# Editing a minibinder against adenosylcobinamide kinase

A tryptophan, with its broad aromatic ring, sits in a helix at one site on adenosylcobinamide kinase / adenosylcobinamide-phosphate guanylyltransferase from Eubacterium ruminantium. The site also includes a strand and a second helix bearing glutamates.

Target sequence: MELYIGGHAAGKWQLVSKKYEDQISEGKCRVINKFHIEVREKLCKLCEEKGGTAELNKVMSVDEIVDIIWNDIFGKCDISGEDGLLIISDDVGCGLVPMDPFDRLWRDVNGKILIRIASKAKNVYRIICGIEQKIK

Starting minibinder, 84 residues: SRKREIMREFLRAARREIKNFSEEDARELERRIEKLEKALDEGAPEEKIRKMFLRFAILIFNYMPDDDEVEDELYRLFREFQRQ

The predicted pose of the binder on its target:
Amino acid sequence: MELYIGGHAAGKWQLVSKKYEDQISEGKCRVINKFHIEVREKLCKLCEEKGGTAELNKVMSVDEIVDIIWNDIFGKCDISGEDGLLIISDDVGCGLVPMDPFDRLWRDVNGKILIRIASKAKNVYRIICGIEQKIK
Amino acid sequence: SRKREIMREFLRAARREIKNFSEEDARELERRIEKLEKALDEGAPEEKIRKMFLRFAILIFNYMPDDDEVEDELYRLFREFQRQ
């Protein structure tokens, strides 16, 4: 499994899709683009089920939330030995701290999930201005 | 099959999205949509249709705005397709 991270508008999709075009189109690679948005969607649903962000924070730790969202996205799949999984995500932790409690929770949850993905990835790349830098 | 249903939904959504593109780009992408729909309607081999679909998805996402705060319909359908 490979992880690609970078800032908003860093050219992540363009770089990864060009690099793996044949493998993706032949079904040899599966790509999860905008992983941070899927995390946000899952978190939003969990917040709604619990009656809002404040109520969720009263009943669950960030680590428990991470485990629930992780299992919802990956299930019991072992992604560490994955043979064609490409994950593309923004580094949500960059920039100004959001005022909205939900967006702050999202930053924390996404950051912890990315740490776990990075620990399991074969390679990790940072993308800056359309240029990849291998960091693992 | 569920994959074919997702591909048809994707192409319908793509047709709505290309209305926001330049006239030249929209015309080119419409031709590709029509070719893929014809292949689906004619029952072309699943491997061929899957490859055509994935190449189209890769292409159209390069035209899409990079709105990281809102999940769009095309991306949702693509993610669902790859999970089938």
């Amino acid at each position: 499994m490979e992880l690609y991270i970078g800032g908003h508008a860093a050219g992540k999709w363009q770089l990864v899709s060009k690099k793996y075009e044949d493998q993706i189109s032949e079904g040899k690679c599966r790509v999860i683009n905008k992983f941070h948005i899927e995390v946000r969607e899952k978190l939003c649903k969990l917040c709604e089920e619990k009656g809002g962000t404040a109520e969720l924070n009263k009943v669950m730790s960030v680590d428990e939330i991470v485990d629930i969202i992780w299992n919802d996205i990956f299930g019991k799949c072992d992604i560490s030995g994955e043979d064609g999984l490409l994950i593309i995500s923004d580094d949500v932790g960059c920039g100004l701290v959001p005022m909205d409690p939900f967006d702050r929770l999202w930053r924390d949850v996404n950051g912890k999930i990315l740490i776990r993905i990075a620990s399991k990835a074969k390679n990790v790349y940072r993308i800056i201005c359309g240029i990849e830098q291998k960091i693992k | 099959s569920r994959k074919r249903e997702i591909m048809r939904e994707f192409l319908r959504a793509a047709r709505r999205e290309i209305k926001n593109f330049s006239e030249e780009d929209a015309r080119e992408l419409e031709r590709r949509i029509e070719k893929l729909e014809k292949a689906l309607d004619e029952g072309a081999p699943e491997e061929k249709i899957r490859k055509m679909f994935l190449r189209f998805a890769i292409l159209i996402f390069n035209y899409m705005p990079d709105d990281d705060e809102v999940e769009d319909e095309l991306y949702r359908l693509f993610r669902e397709f790859q999970r089938q």

Every structure and binding outcome described here was computed, not measured.

The binder's helix 3 lay against the target helix running from Trp13 to Glu26. The following loop reached target His8 and His36, and helix 4 met the target strand around Val31, along with Glu38 and Glu41. Each mutant was made from the working design, the best so far, and compared with it.

## E71R

Binder Glu71, in the loop, sat near the like charge of target Glu41. Arginine was predicted to be neutral in effect and was not kept. It formed salt bridges with target Glu38 and Glu41, but binder Arg79 lost its bridge to Glu41, so the edit may simply have redistributed contacts.

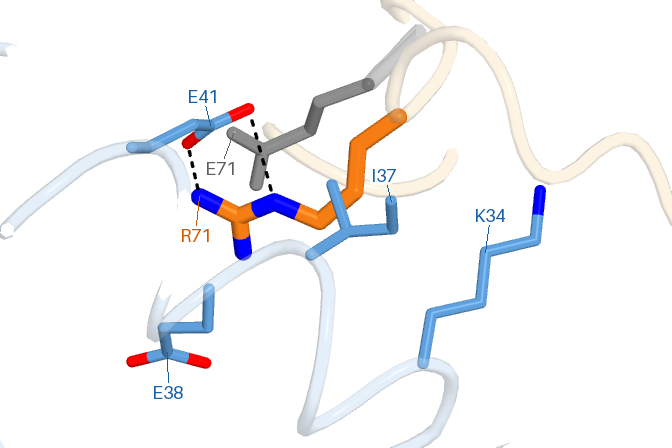
E71R with target Lys34, Ile37, Glu38 and Glu41, the old side chain in gray, the new in orange and the target in blue. Here and below, any dashes link polar atoms that lie close in one sampled model; some don't hold up in repeat predictions, and the text doesn't count them.

## Q82E

In helix 4, binder Gln82 rested against target Arg30 and Val31 and hydrogen-bonded to the Val31 backbone. Predicted binding was weaker with glutamate, which only grazed those residues. Unlike an amide, a carboxylate cannot donate a hydrogen bond, a likely reason for the loss. Gln82 stayed.

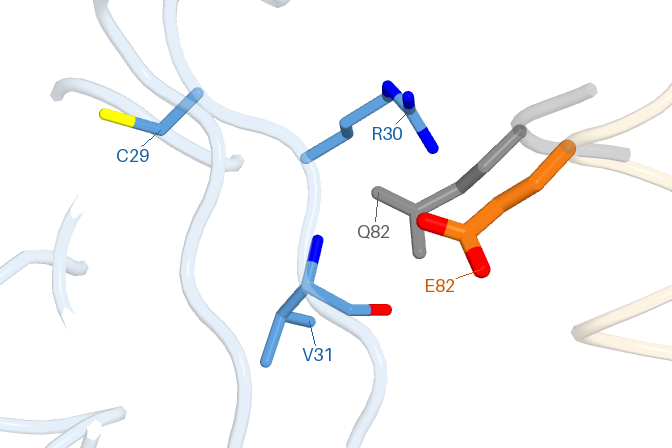
Q82E beside target Cys29, Arg30 and Val31.

## Y75W

Binder Tyr75, in helix 4, touched target Asn33 and Lys34 and hydrogen-bonded to the Asn33 backbone. The tryptophan mutant was a better predicted binder and became the working design. It gave up that bond but extended its packing to target Trp13 and Val31. The larger ring probably helped by covering nonpolar surface on both helix and strand.

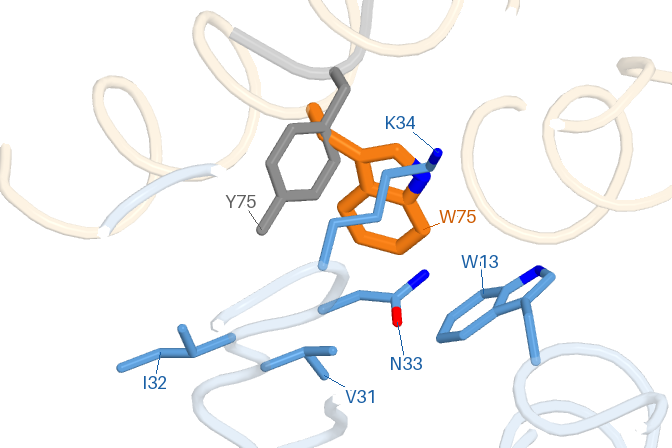
Y75W among target Trp13, Val31, Asn33 and Lys34.

## R50A

Binder Arg50, in helix 3, hydrogen-bonded to the backbone of target Glu26. Alanine left predicted binding about the same and was not adopted. It made no lasting target contact, suggesting that the bond had been worth little.

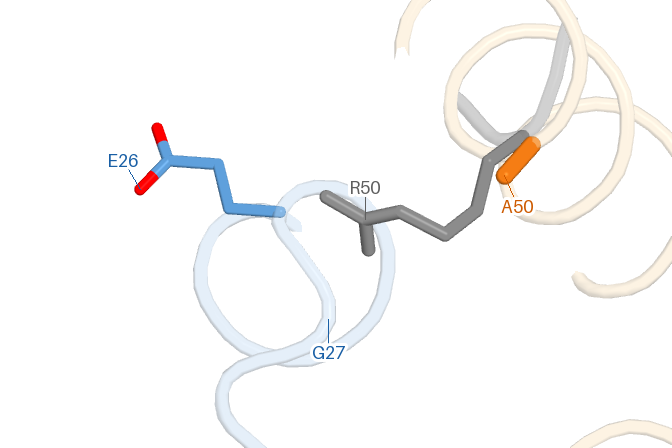
R50A near target Glu26 and Gly27.

## F78T

Binder Phe78, in helix 4, only brushed target Val31. Threonine was predicted to be strongly deleterious and was discarded. It had no steady contact, and binder Asn62 and Glu71 lost interactions with target Ser17 and Lys34, respectively. The ring may have supported the binder's own packing and so positioned other residues.

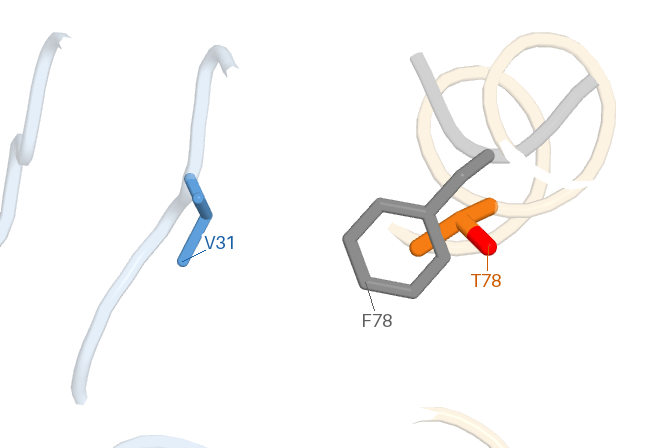
F78T with target Val31.

## N62I

From helix 3, binder Asn62 hydrogen-bonded to target Ser17. The isoleucine mutant was a comparable predicted binder, so asparagine remained. Isoleucine merely skimmed target Trp13, Gln14 and Ser17, implying that the hydrogen bond was dispensable.

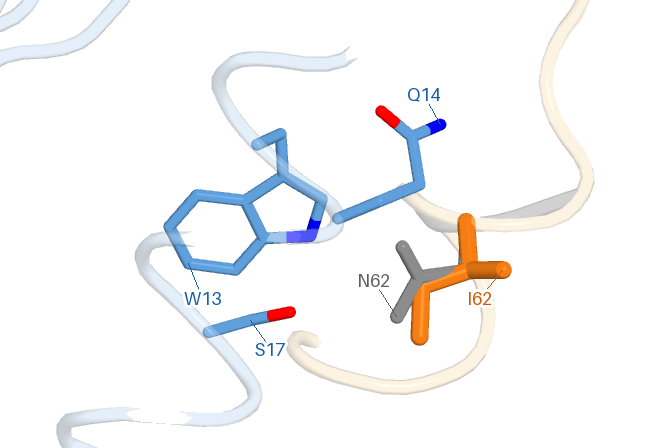
N62I beside target Trp13, Gln14 and Ser17.

## I58L

Binder Ile58, in helix 3, nestled against target Trp13 and Ile24. Leucine gave a poorer predicted binder and was rejected. It kept those partners and added target Glu21, so the contacts did not explain the result. Isoleucine's branching near the backbone may have fitted better.

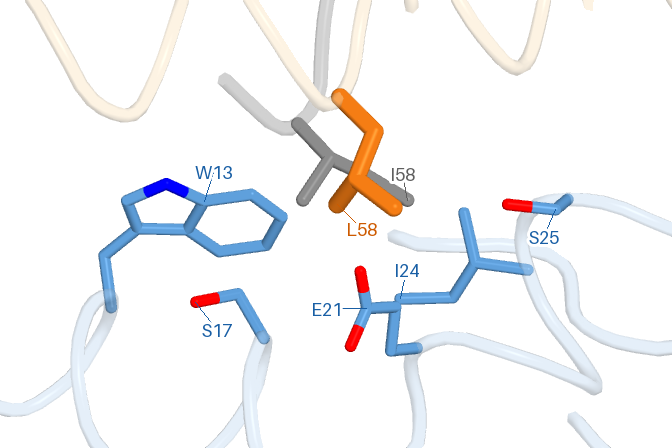
I58L with target Trp13, Glu21 and Ile24.

## K51E

Binder Lys51, in helix 3, lay at the fringe of target Ser25. Reversing its charge was predicted to be neutral, and lysine stayed. Glutamate touched Ser25 just as lightly, consistent with a peripheral position.

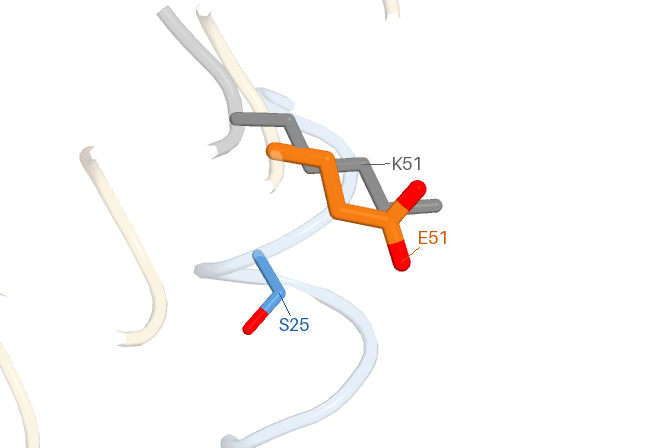
K51E next to target Ser25.

## F78A

Alanine replaced binder Phe78, whose ring made glancing contact with target Val31. Predicted binding was far weaker, and the edit was dropped. Alanine had no stable contact, while binder Glu71 and Arg76 lost salt bridges to target Lys34 and Glu41, respectively. As with threonine, removing bulk seemed to unsettle the wider interface.

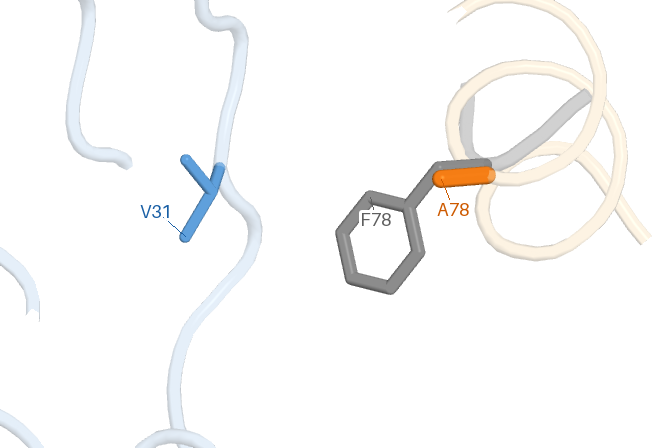
F78A with target Val31.

## L54R

Binder Leu54, in helix 3, leaned on target Ser25. Arginine was predicted to be beneficial and joined Trp75 in the working design. It lay along target Ile24, Ser25 and Gly27 and hydrogen-bonded to the Ser25 backbone. The end of a helix exposes carbonyl oxygens, which probably suited this long, positive hydrogen-bond donor. Binder Asp66 also gained bonds to target His8 and Ala9.

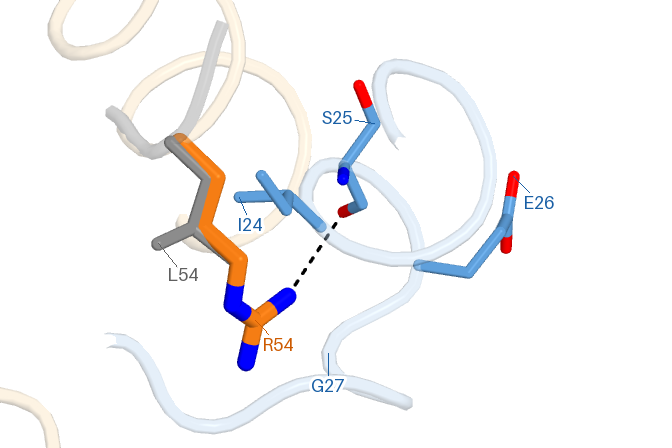
L54R against target Ile24, Ser25, Glu26 and Gly27.

## K51R

Binder Lys51 now formed a salt bridge with target Glu26. With arginine, predicted binding was essentially unchanged, and the working design stood. The new side chain rested on target Ser25 instead, so the bridge appeared inessential.

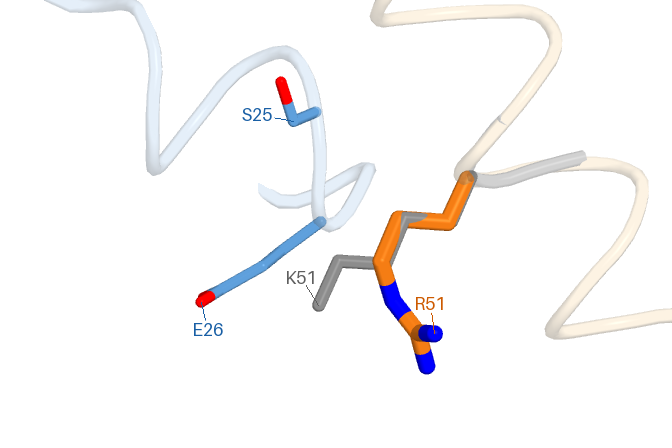
K51R near target Ser25 and Glu26.

## F61L

Binder Phe61, in helix 3, pressed against target Trp13. Leucine was predicted to be neutral and was not retained. It met the same tryptophan, suggesting that a nonpolar side chain could serve here without being aromatic.

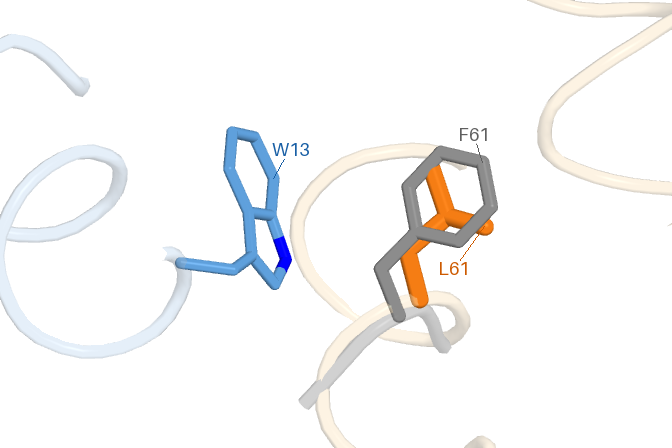
F61L beside target Trp13.

## R55K

Binder Arg55, in helix 3, scarcely reached target Ser25. The lysine mutant was neither a better nor a poorer predicted binder and was set aside. Lysine settled against Ser25 with the same charge, apparently too small a difference to matter.

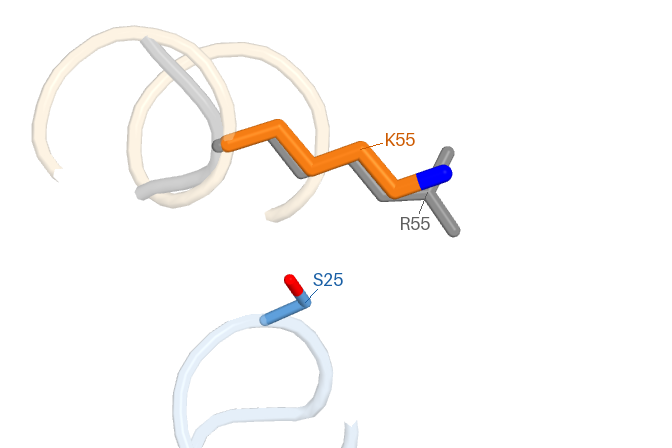
R55K with target Ser25.

## W75F

Binder Trp75 spanned target Trp13, Val31, Asn33 and Lys34. Phenylalanine was predicted to be deleterious and was not kept. It packed only against Asn33, presumably because the smaller ring could not bridge helix and strand.

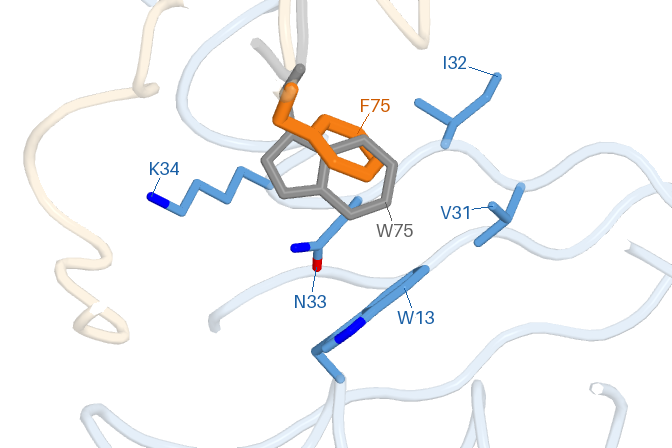
W75F among target Trp13, Val31, Asn33 and Lys34.

## W75Y

This edit restored the starting tyrosine where binder Trp75 reached from target Trp13 to Lys34. Predicted binding was weaker, so tryptophan stayed. Tyrosine hydrogen-bonded to target Asn33 but lost the packing with Trp13 and Val31. Coverage again seemed to outweigh a polar contact.

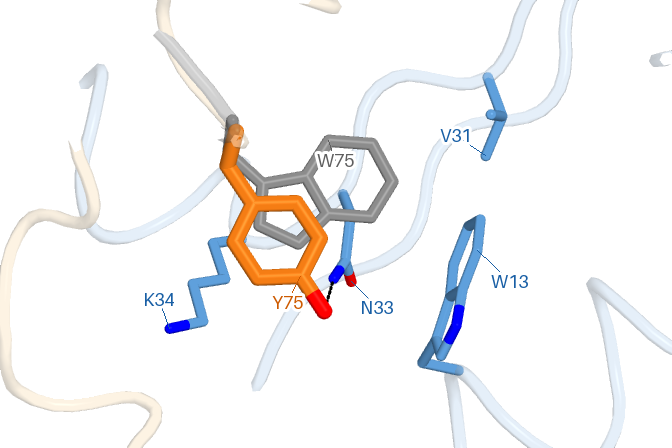
W75Y with target Trp13, Val31, Asn33 and Lys34.

## N62L

By now, binder Asn62 made only faint contact with target Trp13, Gln14 and Ser17. Leucine gave a similar predicted binder and was passed over. It packed against Trp13 and Gln14, a gain perhaps offset by binder Asp66 losing its bond to target Ala9.

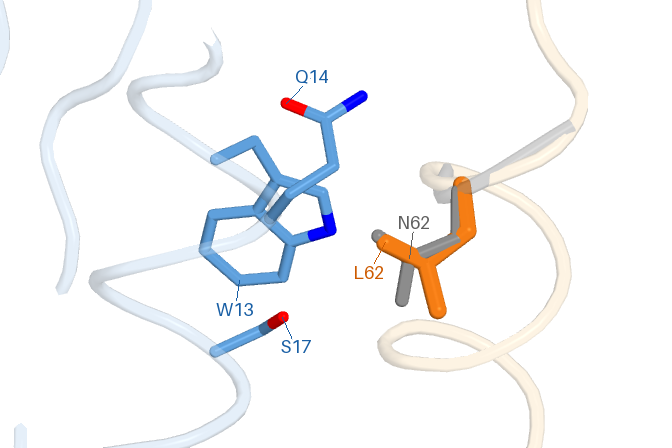
N62L beside target Trp13, Gln14 and Ser17.

## D72W

Binder Asp72, in the loop, just grazed target Lys34. Tryptophan was predicted to be neutral, and aspartate remained. The ring covered target Lys34, Ile37, Glu38 and Glu41, but burying this mostly charged surface may have offered little reward.

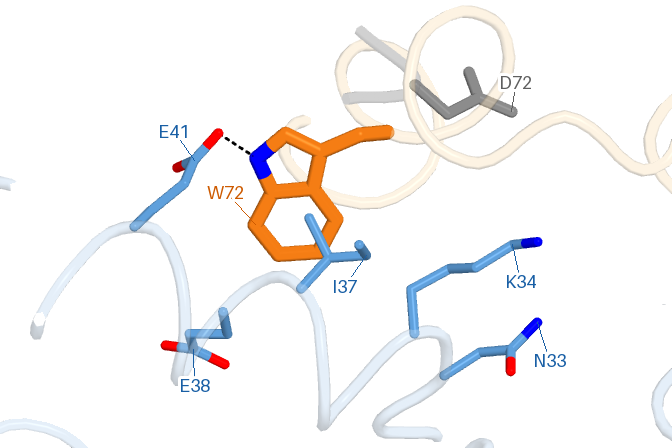
D72W with target Lys34, Ile37, Glu38 and Glu41.

## Q82F

Binder Gln82 still touched target Arg30 and hydrogen-bonded to the Val31 backbone. The phenylalanine mutant was a far poorer predicted binder and was rejected. It could not be placed reliably on the target, leaving no contacts to interpret. Like glutamate, phenylalanine lacks a side-chain donor, and its bulk may have compounded the problem.

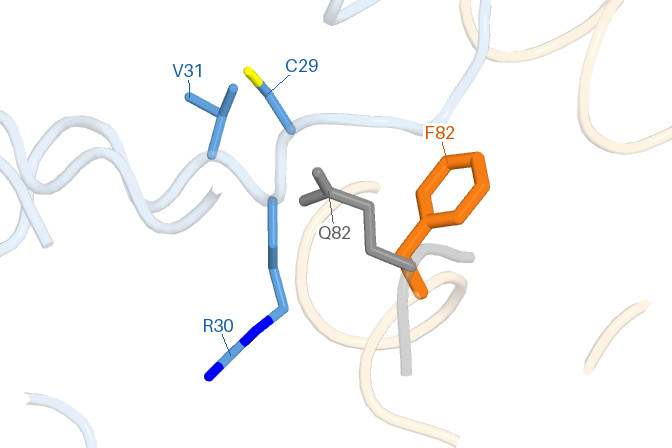
Q82F near target Cys29, Arg30 and Val31.

## Y75W+L54R

The best design overall carried Y75W+L54R. Its predicted binding was far stronger than that of the starting design, and its interface was modelled with confidence.

Final sequence: SRKREIMREFLRAARREIKNFSEEDARELERRIEKLEKALDEGAPEEKIRKMFRRFAILIFNYMPDDDEVEDELWRLFREFQRQ

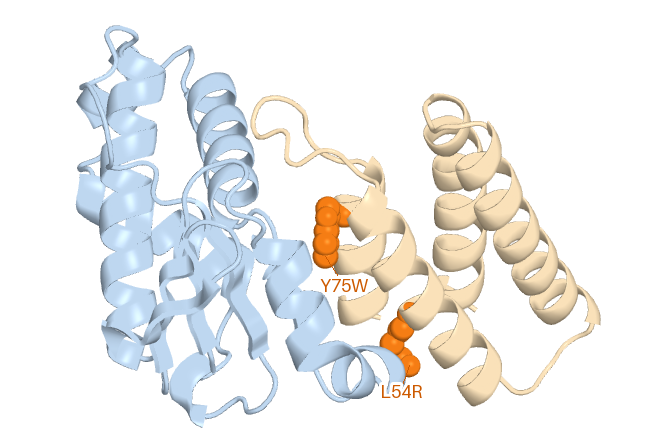
The final complex, with the target pale blue, the binder pale orange and the Y75W+L54R side chains as orange spheres.

## What the target wanted

The predictions favored tryptophan at binder position 75, spanning target Trp13 and the strand, and arginine at 54, meeting the backbone at target Ser25. They also favored keeping binder Gln82 for its bond to the strand, Ile58 against target Trp13 and Ile24, and Phe78, probably as structural support. Binder position 61 accepted either phenylalanine or leucine against the target tryptophan.

The edits tried at binder positions 50, 51, 55, 62, 71 and 72 made little predicted difference, even when they added salt bridges or packing. The changes to avoid were smaller rings at 75, small side chains at 78, leucine at 58, and glutamate or phenylalanine in place of the amide at 82.